Client: My target is Protein S100: MSQMENAIDIIINVFHQYSIQKPHPDKLSKGETKNLIQKELAEFLKNQVNPLVVEEMFKQLDQDQDKELSFQEFMQLVVQVTVATHNNLHAQ

My starting design is a 66-residue minibinder: SPPSPEEQAESIVRGFAGLMAEKQGPEAGRRFRRRARRLARRALRRGQSVLHAILAAFLVFVEADD

Modelled complex:
């Protein structure tokens, strides 16, 4: 298995580690999404977003707990974070 | 050369708008684009990072996904 294939598997596995609510294990609730962002993207947020602003964003995610994100919608977030990280590298 | 923060914000908004239009129709995509662009541009004018703009657009997307 290549590094690329391993990276893809890791992203998928991280999604499912947080997607535990029923009825669909293939979706994230807003609360699960908050937990994923908070725990798995912590280093990216630490230096680029004011902690008080991050807390307010997470409160907004907690306000409607019936909504869910599909895997495809989660992947859009991953794409945008990945591209932004790439654009911020000094070696670019 | 890397894109400007404004170009990055527009690309971010277009990415989420495409998903919204696919899910809820082109009018929903246009409404999302207007709202998300406004918030992302506000964040950049306030000196916030592109990552902040991503999260702002994402939260608008999650709210509009009703």

What does the site look like?

Consultant: It is mostly helical, with hydrophobic target residues such as Ile37, Leu45, Met57 and Leu77 bordered by polar ones. The binder's third helix lays Leu51, Leu55 and Phe58 on the hydrophobic part, while its first helix runs along target Glu73, Gln76 and Gln80. All structures and binding effects here are computed predictions, not measurements. Each design is compared with the parent sequence, meaning the best so far.

Client: Binder Glu22 and Asp66 only graze target Gln72 and Lys67, respectively, and binder Asp65 sits near the like charge of target Glu73. What do Glu22Leu, Asp65Tyr and Asp66Trp do to affinity?

Consultant: They are predicted to lower it, and no reliable bound arrangement emerges. Adjacent aromatics may be too bulky for the binder's tail, but the substitutions cannot be judged separately.

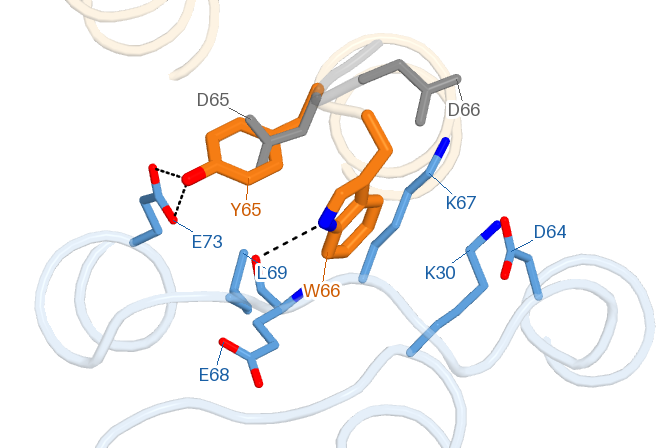
Asp65Tyr and Asp66Trp near target Lys67, Leu69 and Glu73, with old side chains gray, new ones orange and target residues blue. The close-ups each come from a single predicted structure, whose polar contacts are dashed; a bond that most other predictions lack is treated as absent in the text.

Client: In the first helix, Leu19 rests against target Gln72, Glu73 and Gln76. Imagine Leu19Ile, plus Asp66Gly in the tail. How would affinity compare?

Consultant: It is expected to be lower, with the binder's placement uncertain. Isoleucine branches next to the backbone and may fit this spot less well, though the glycine could also contribute.

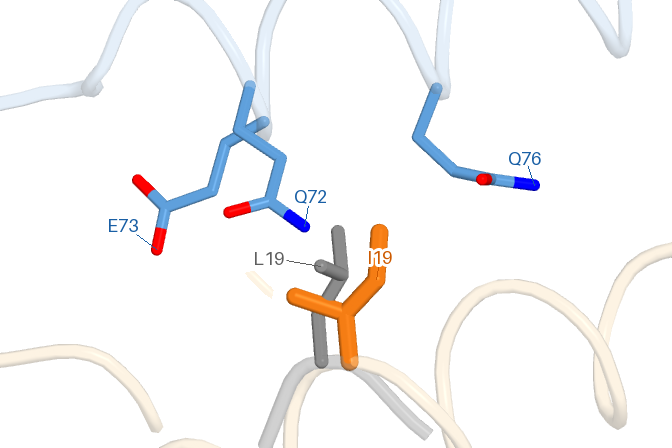
Leu19Ile beside target Gln72, Glu73 and Gln76.

Client: Could Leu19Phe alone, against those same residues, weaken the interaction?

Consultant: Yes, the predicted loss is large. There is no dependable complex to inspect, but I infer that the ring is too big for the space leucine occupies.

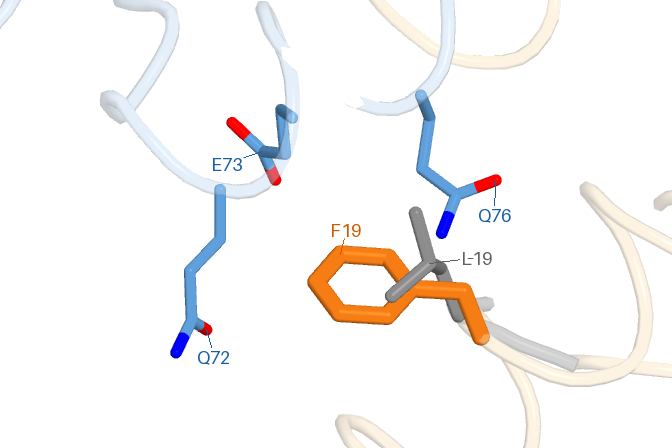
Leu19Phe beside target Gln72, Glu73 and Gln76.

Client: Binder Lys23 forms a salt bridge with target Glu73, and binder Leu55 touches target Met57. What do Lys23Arg and Leu55Met do?

Consultant: They raise predicted affinity, and both enter the parent sequence. Arg23 keeps the salt bridge and adds a hydrogen bond to the backbone of target Glu68, while Met55 reaches target Leu45 as well as Met57. Arginine's extra donors or methionine's flexible reach may outweigh losses elsewhere, including binder Gln8's hydrogen bond to target Asn87.

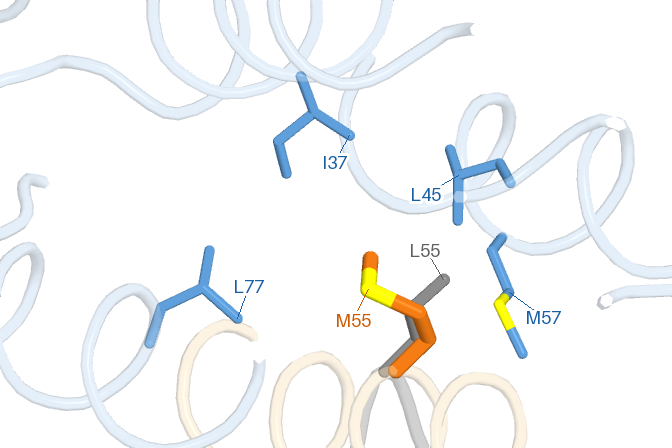
Leu55Met among target Ile37, Leu45, Met57 and Leu77.

Client: Suppose the only change from this parent is Leu19Glu, replacing the leucine against target Glu73 and its neighbors. How does it compare?

Consultant: Modelled affinity is far lower, with no convincing pose. Glutamate probably gives up nonpolar packing while bringing a negative charge close to another.

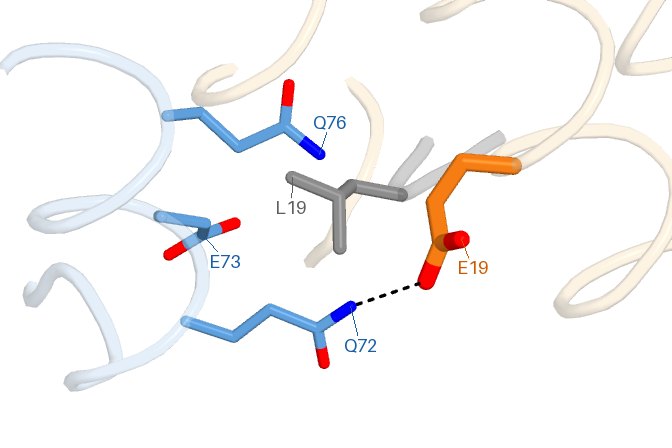
Leu19Glu beside target Gln72, Glu73 and Gln76.

Client: In the current parent, the tail's Asp65 forms a salt bridge with target Lys67. Could Asp65Ile weaken binding?

Consultant: Unlikely; it is predicted to strengthen it greatly, and it joins the parent sequence. Ile65 lies against target Lys67 and Leu69. Covering the leucine and the lysine's hydrocarbon stem seems worth more than a salt bridge that must compete with water.

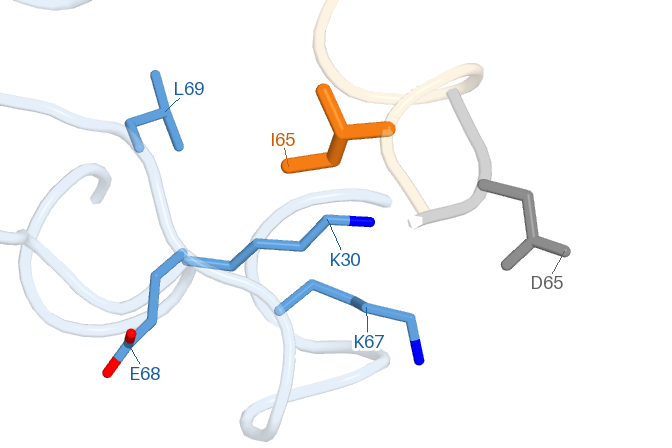
Asp65Ile near target Lys30, Lys67 and Leu69.

Client: Val62, in the third helix, contacts target Lys30 and Leu61. What does Val62Leu do?

Consultant: Nothing meaningful; predicted affinity holds steady, so valine stays. Leu62 trades target Lys30 for Leu69, while binder Phe58 loses target Thr33 and Ile37, and binder Leu51 loses target Phe44. The longer side chain appears to redistribute packing without improving it.

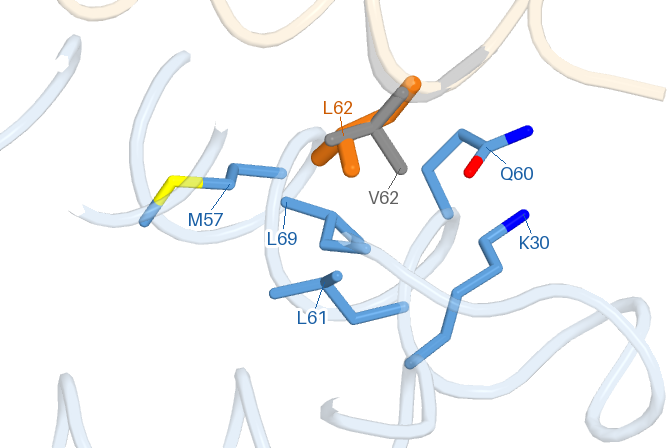
Val62Leu near target Lys30, Leu61 and Leu69.

Client: Binder Ser11 brushes target Gln80, and binder Met55 sits against target Leu45, Val49 and Met57. How would a version with Ser11Asp and Met55Asp compare?

Consultant: Its computed affinity is much lower, and its position is unresolved. Burying a carboxylate among those hydrophobic residues is the likeliest cost, although Asp11 may add to it.

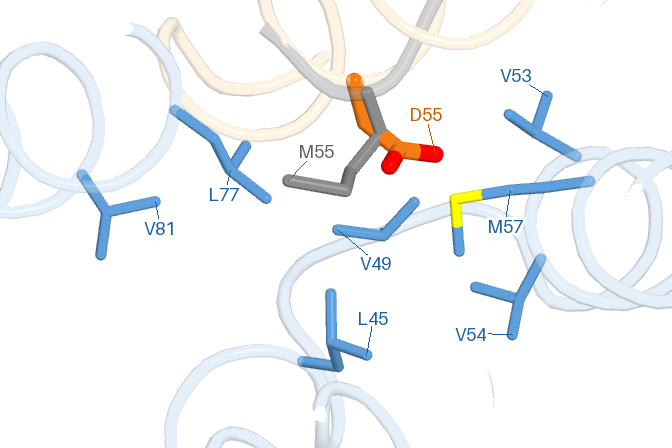
Met55Asp, overlaid on the parent's pose, among target Leu45, Val49 and Met57.

Client: Binder Pro3 touches target Asn87. Binder Leu51 nestles among target Phe44, Leu45, Gln48, Val49 and Val81, and binder Phe58 among target Thr33, Ile37, Met57, Leu69 and Leu77. Could Pro3Ala, Leu51Phe and Phe58Ile weaken the interaction?

Consultant: Yes, severely in the prediction, which yields no trustworthy complex. Phenylalanine may overfill one hollow while isoleucine underfills the other, but no single substitution can be blamed.

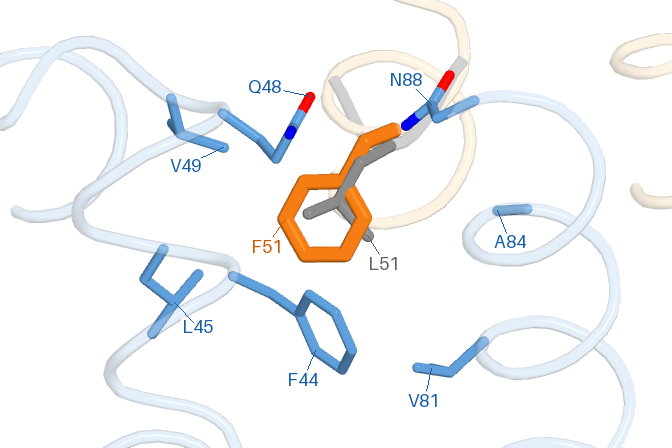
Leu51Phe among target Phe44, Leu45, Val49 and Val81.

Client: Ser49, in a binder loop, hydrogen-bonds to the backbone of target Gln48. Binder Ala56 skims target Val53, and binder Ile65 covers target Lys67 and Leu69. What do Ser49Asp, Ala56Gly and Ile65Arg do?

Consultant: They sharply lower expected affinity and leave the docking uncertain. Arginine may repel target Lys67, glycine may loosen the helix, and aspartate lacks serine's hydrogen-bond donor.

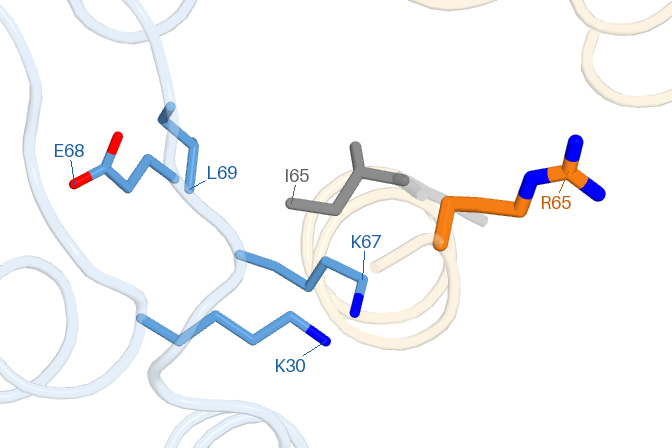
Ile65Arg, overlaid on the parent's pose, near target Lys67 and Leu69.

Client: Imagine Ser11Leu with Ile54Gln. Binder Ile54 leans on target Gln80, which Ser11 hardly reaches. How does that design compare?

Consultant: Predicted affinity is far lower. Leu11 finds no steady contact, Gln54 stays on target Gln80, and binder Leu51 loses target Phe44 and Leu45 while gaining Ala84. A polar residue at 54 may unsettle the neighboring hydrophobic packing.

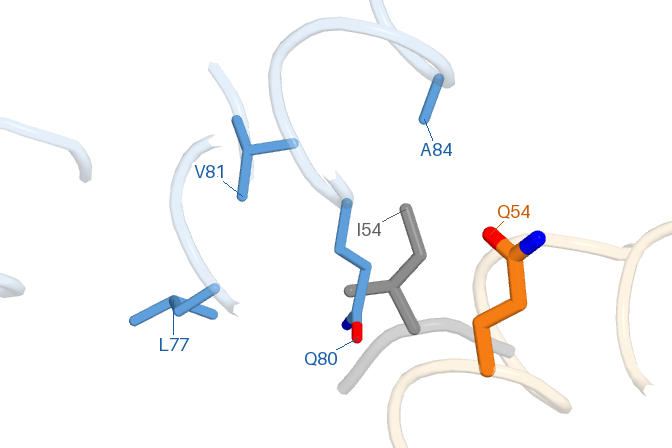
Ile54Gln near target Leu77, Gln80 and Val81.

Client: Binder Phe16 meets target Gln76, and binder Leu59 meets target Glu56 and Gln60. Could Phe16Ile and Leu59Phe weaken binding?

Consultant: Yes, a large drop is predicted. Both positions remain hydrophobic, so shape may be the issue, but without a credible pose the contacts cannot settle it.

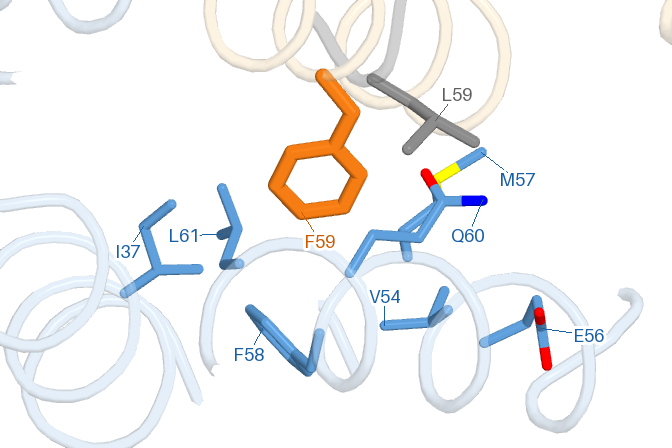
Leu59Phe near target Glu56, Met57 and Gln60.

Client: Along the third helix, Ala56 grazes target Val53, Phe61 touches target Glu73, and Glu63 touches target Gln60. What do Ala56Leu, Phe61Ile and Glu63Tyr do?

Consultant: They greatly reduce modelled affinity, and no clear binding mode remains. Losing Phe61's broad ring or adding bulk at the other positions could be responsible.

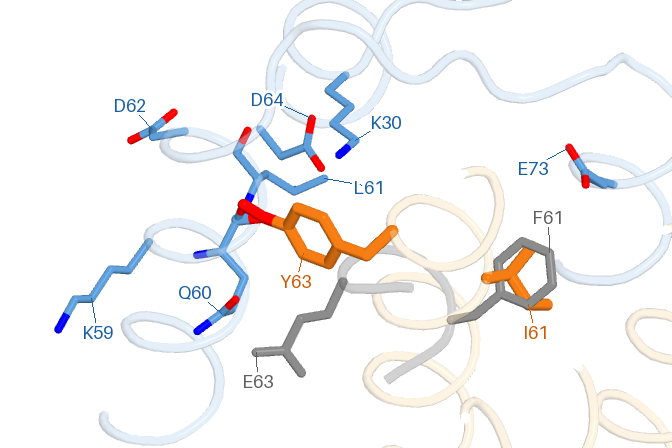
Phe61Ile and Glu63Tyr near target Lys30, Gln60 and Glu73.

Client: Picture Phe58Ser with Leu59Met, replacing the ring against target Ile37, Leu69 and Leu77 and the leucine beside target Gln60. How would affinity compare?

Consultant: It is predicted to be far lower, with no well-defined complex. Small, polar serine probably leaves the ring's hydrophobic pocket empty, though the methionine's share is unknown.

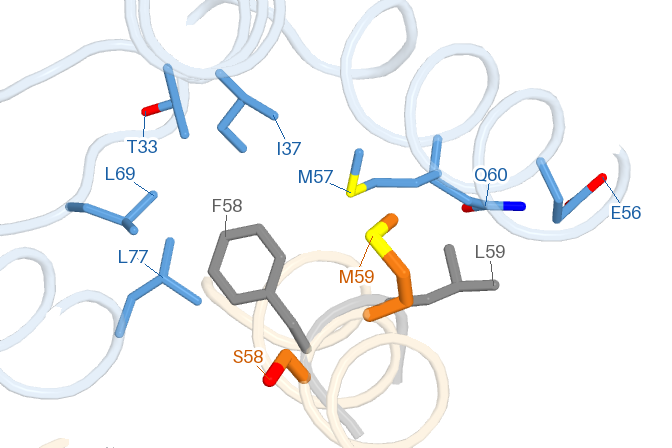
Phe58Ser and Leu59Met near target Ile37, Gln60, Leu69 and Leu77.

Client: Binder Ile12 contacts target Gln80. Binder His52 touches target Val49, Asn50 and Val53, hydrogen-bonding to Asn50's backbone. Could Ile12Asn and His52Met weaken the interaction?

Consultant: Yes, the expected weakening is large. Asn12 still contacts target Gln80 and adds a backbone hydrogen bond, but Met52 touches only target Gln48, to which binder Ser49 loses its hydrogen bond. A poorer hold on this target loop is a plausible cause.

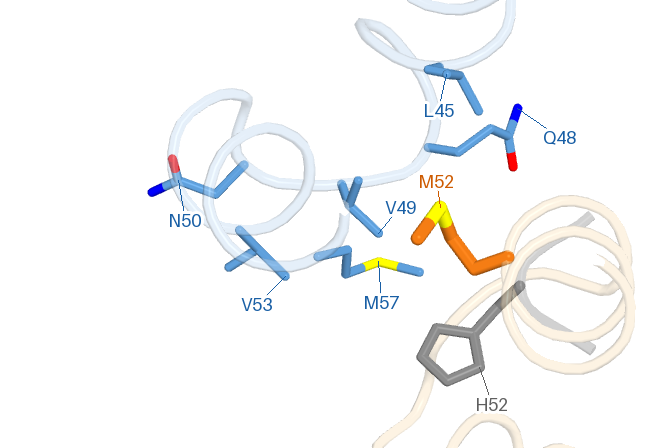
His52Met near target Gln48, Val49, Asn50 and Val53.

Client: With binder Leu51 in the hollow by target Phe44 and Leu45, and binder Ile54 on target Gln80, what do Leu51Met and Ile54Gln do?

Consultant: They lower computed affinity steeply. Met51 exchanges target Phe44 for Ala84, and Gln54 hydrogen-bonds to the backbone of target Leu77. That bond may not repay the cost of stripping water from an amide. Both designs with Gln54 fare badly, though neither isolates it.

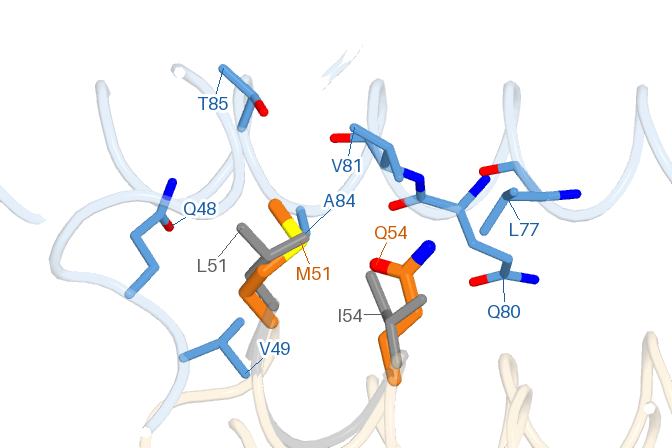
Leu51Met and Ile54Gln near target Val49, Leu77, Gln80 and Ala84.

Client: Imagine Ser11Arg, Ile12Ala and Ala56Ile. Binder Ile12 rests on target Gln80, while Ser11 and Ala56 only skim target Gln80 and Val53, respectively. How does this compare?

Consultant: Predicted affinity is higher, and all three enter the parent sequence. Ile56 now packs against target Val53, Ala12 keeps target Gln80, and Arg11 scarcely touches it. Filling the space by Val53 may help, but that effect is not isolated. Binder Gln8 regains target Asn87 and binder Phe16 reaches target Leu77, yet both also happen with Ile12Asn and His52Met, so they explain little alone.

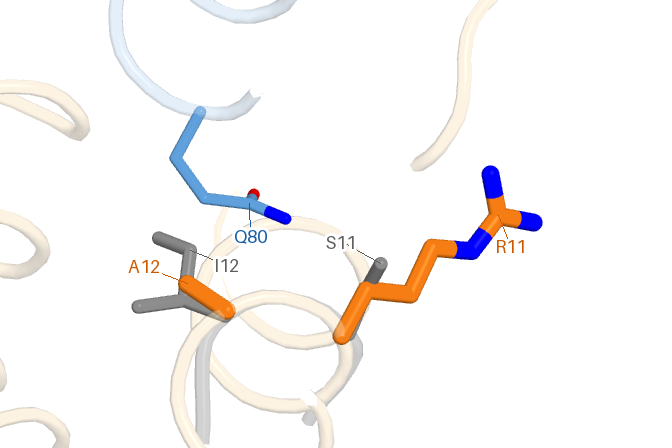
Ser11Arg and Ile12Ala beside target Gln80.

Client: Binder Leu19 and Phe61 both touch target Glu73, and binder Leu59 lies along target Glu56, Met57 and Gln60. Could Leu19Tyr, Leu59His and Phe61Gln weaken binding?

Consultant: Yes, predicted binding is far weaker, and the pose is unreliable. Tyrosine may crowd position 19 as phenylalanine seems to, while the other substitutions make packing surfaces more polar.

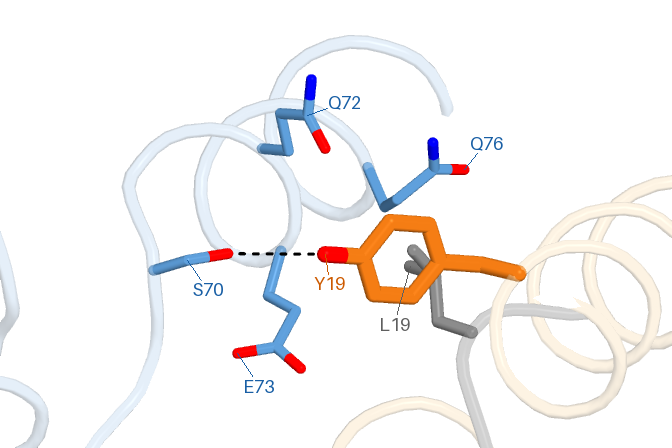
Leu19Tyr near target Ser70, Gln72, Glu73 and Gln76.

Client: Which design ranks highest overall?

Consultant: The one carrying Ser11Arg, Ile12Ala, Lys23Arg, Leu55Met, Ala56Ile and Asp65Ile. It has a confidently modelled interface and is predicted to bind far better than the start: SPPSPEEQAERAVRGFAGLMAERQGPEAGRRFRRRARRLARRALRRGQSVLHAIMIAFLVFVEAID

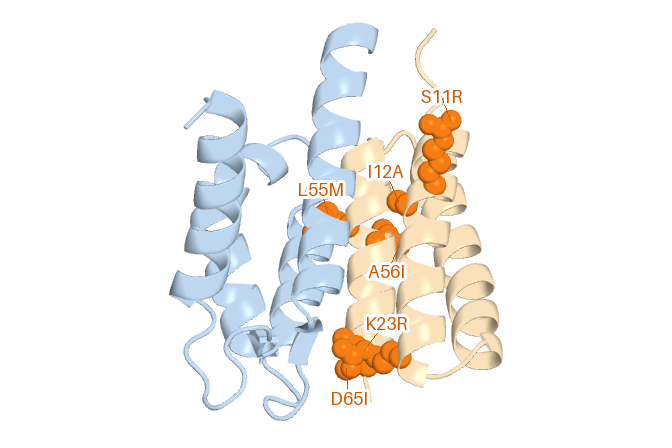
The final complex, with the target pale blue, the binder pale orange and side chains that differ from the start as orange spheres.

Client: What does this target want from a binder?

Consultant: The predictions favor a closely fitted hydrophobic face on the binder's third helix: leucine at 51 and 59, isoleucine at 54 and 56, methionine at 55, and phenylalanine at 58 and 61. Around it, they favor binder Ser49 and His52 bonding to the target's loop backbone, and binder Arg23 pairing with target Glu73. These preferences rest on combined substitutions, so each is tentative.

The clearest single-position evidence favors isoleucine at binder 65, against target Lys67 and Leu69, and leucine at binder 19, where phenylalanine and glutamate are both costly. The predictions also argue against charged or polar residues at 54, 55 and 58, and against assuming that any hydrophobic side chain can stand in for another.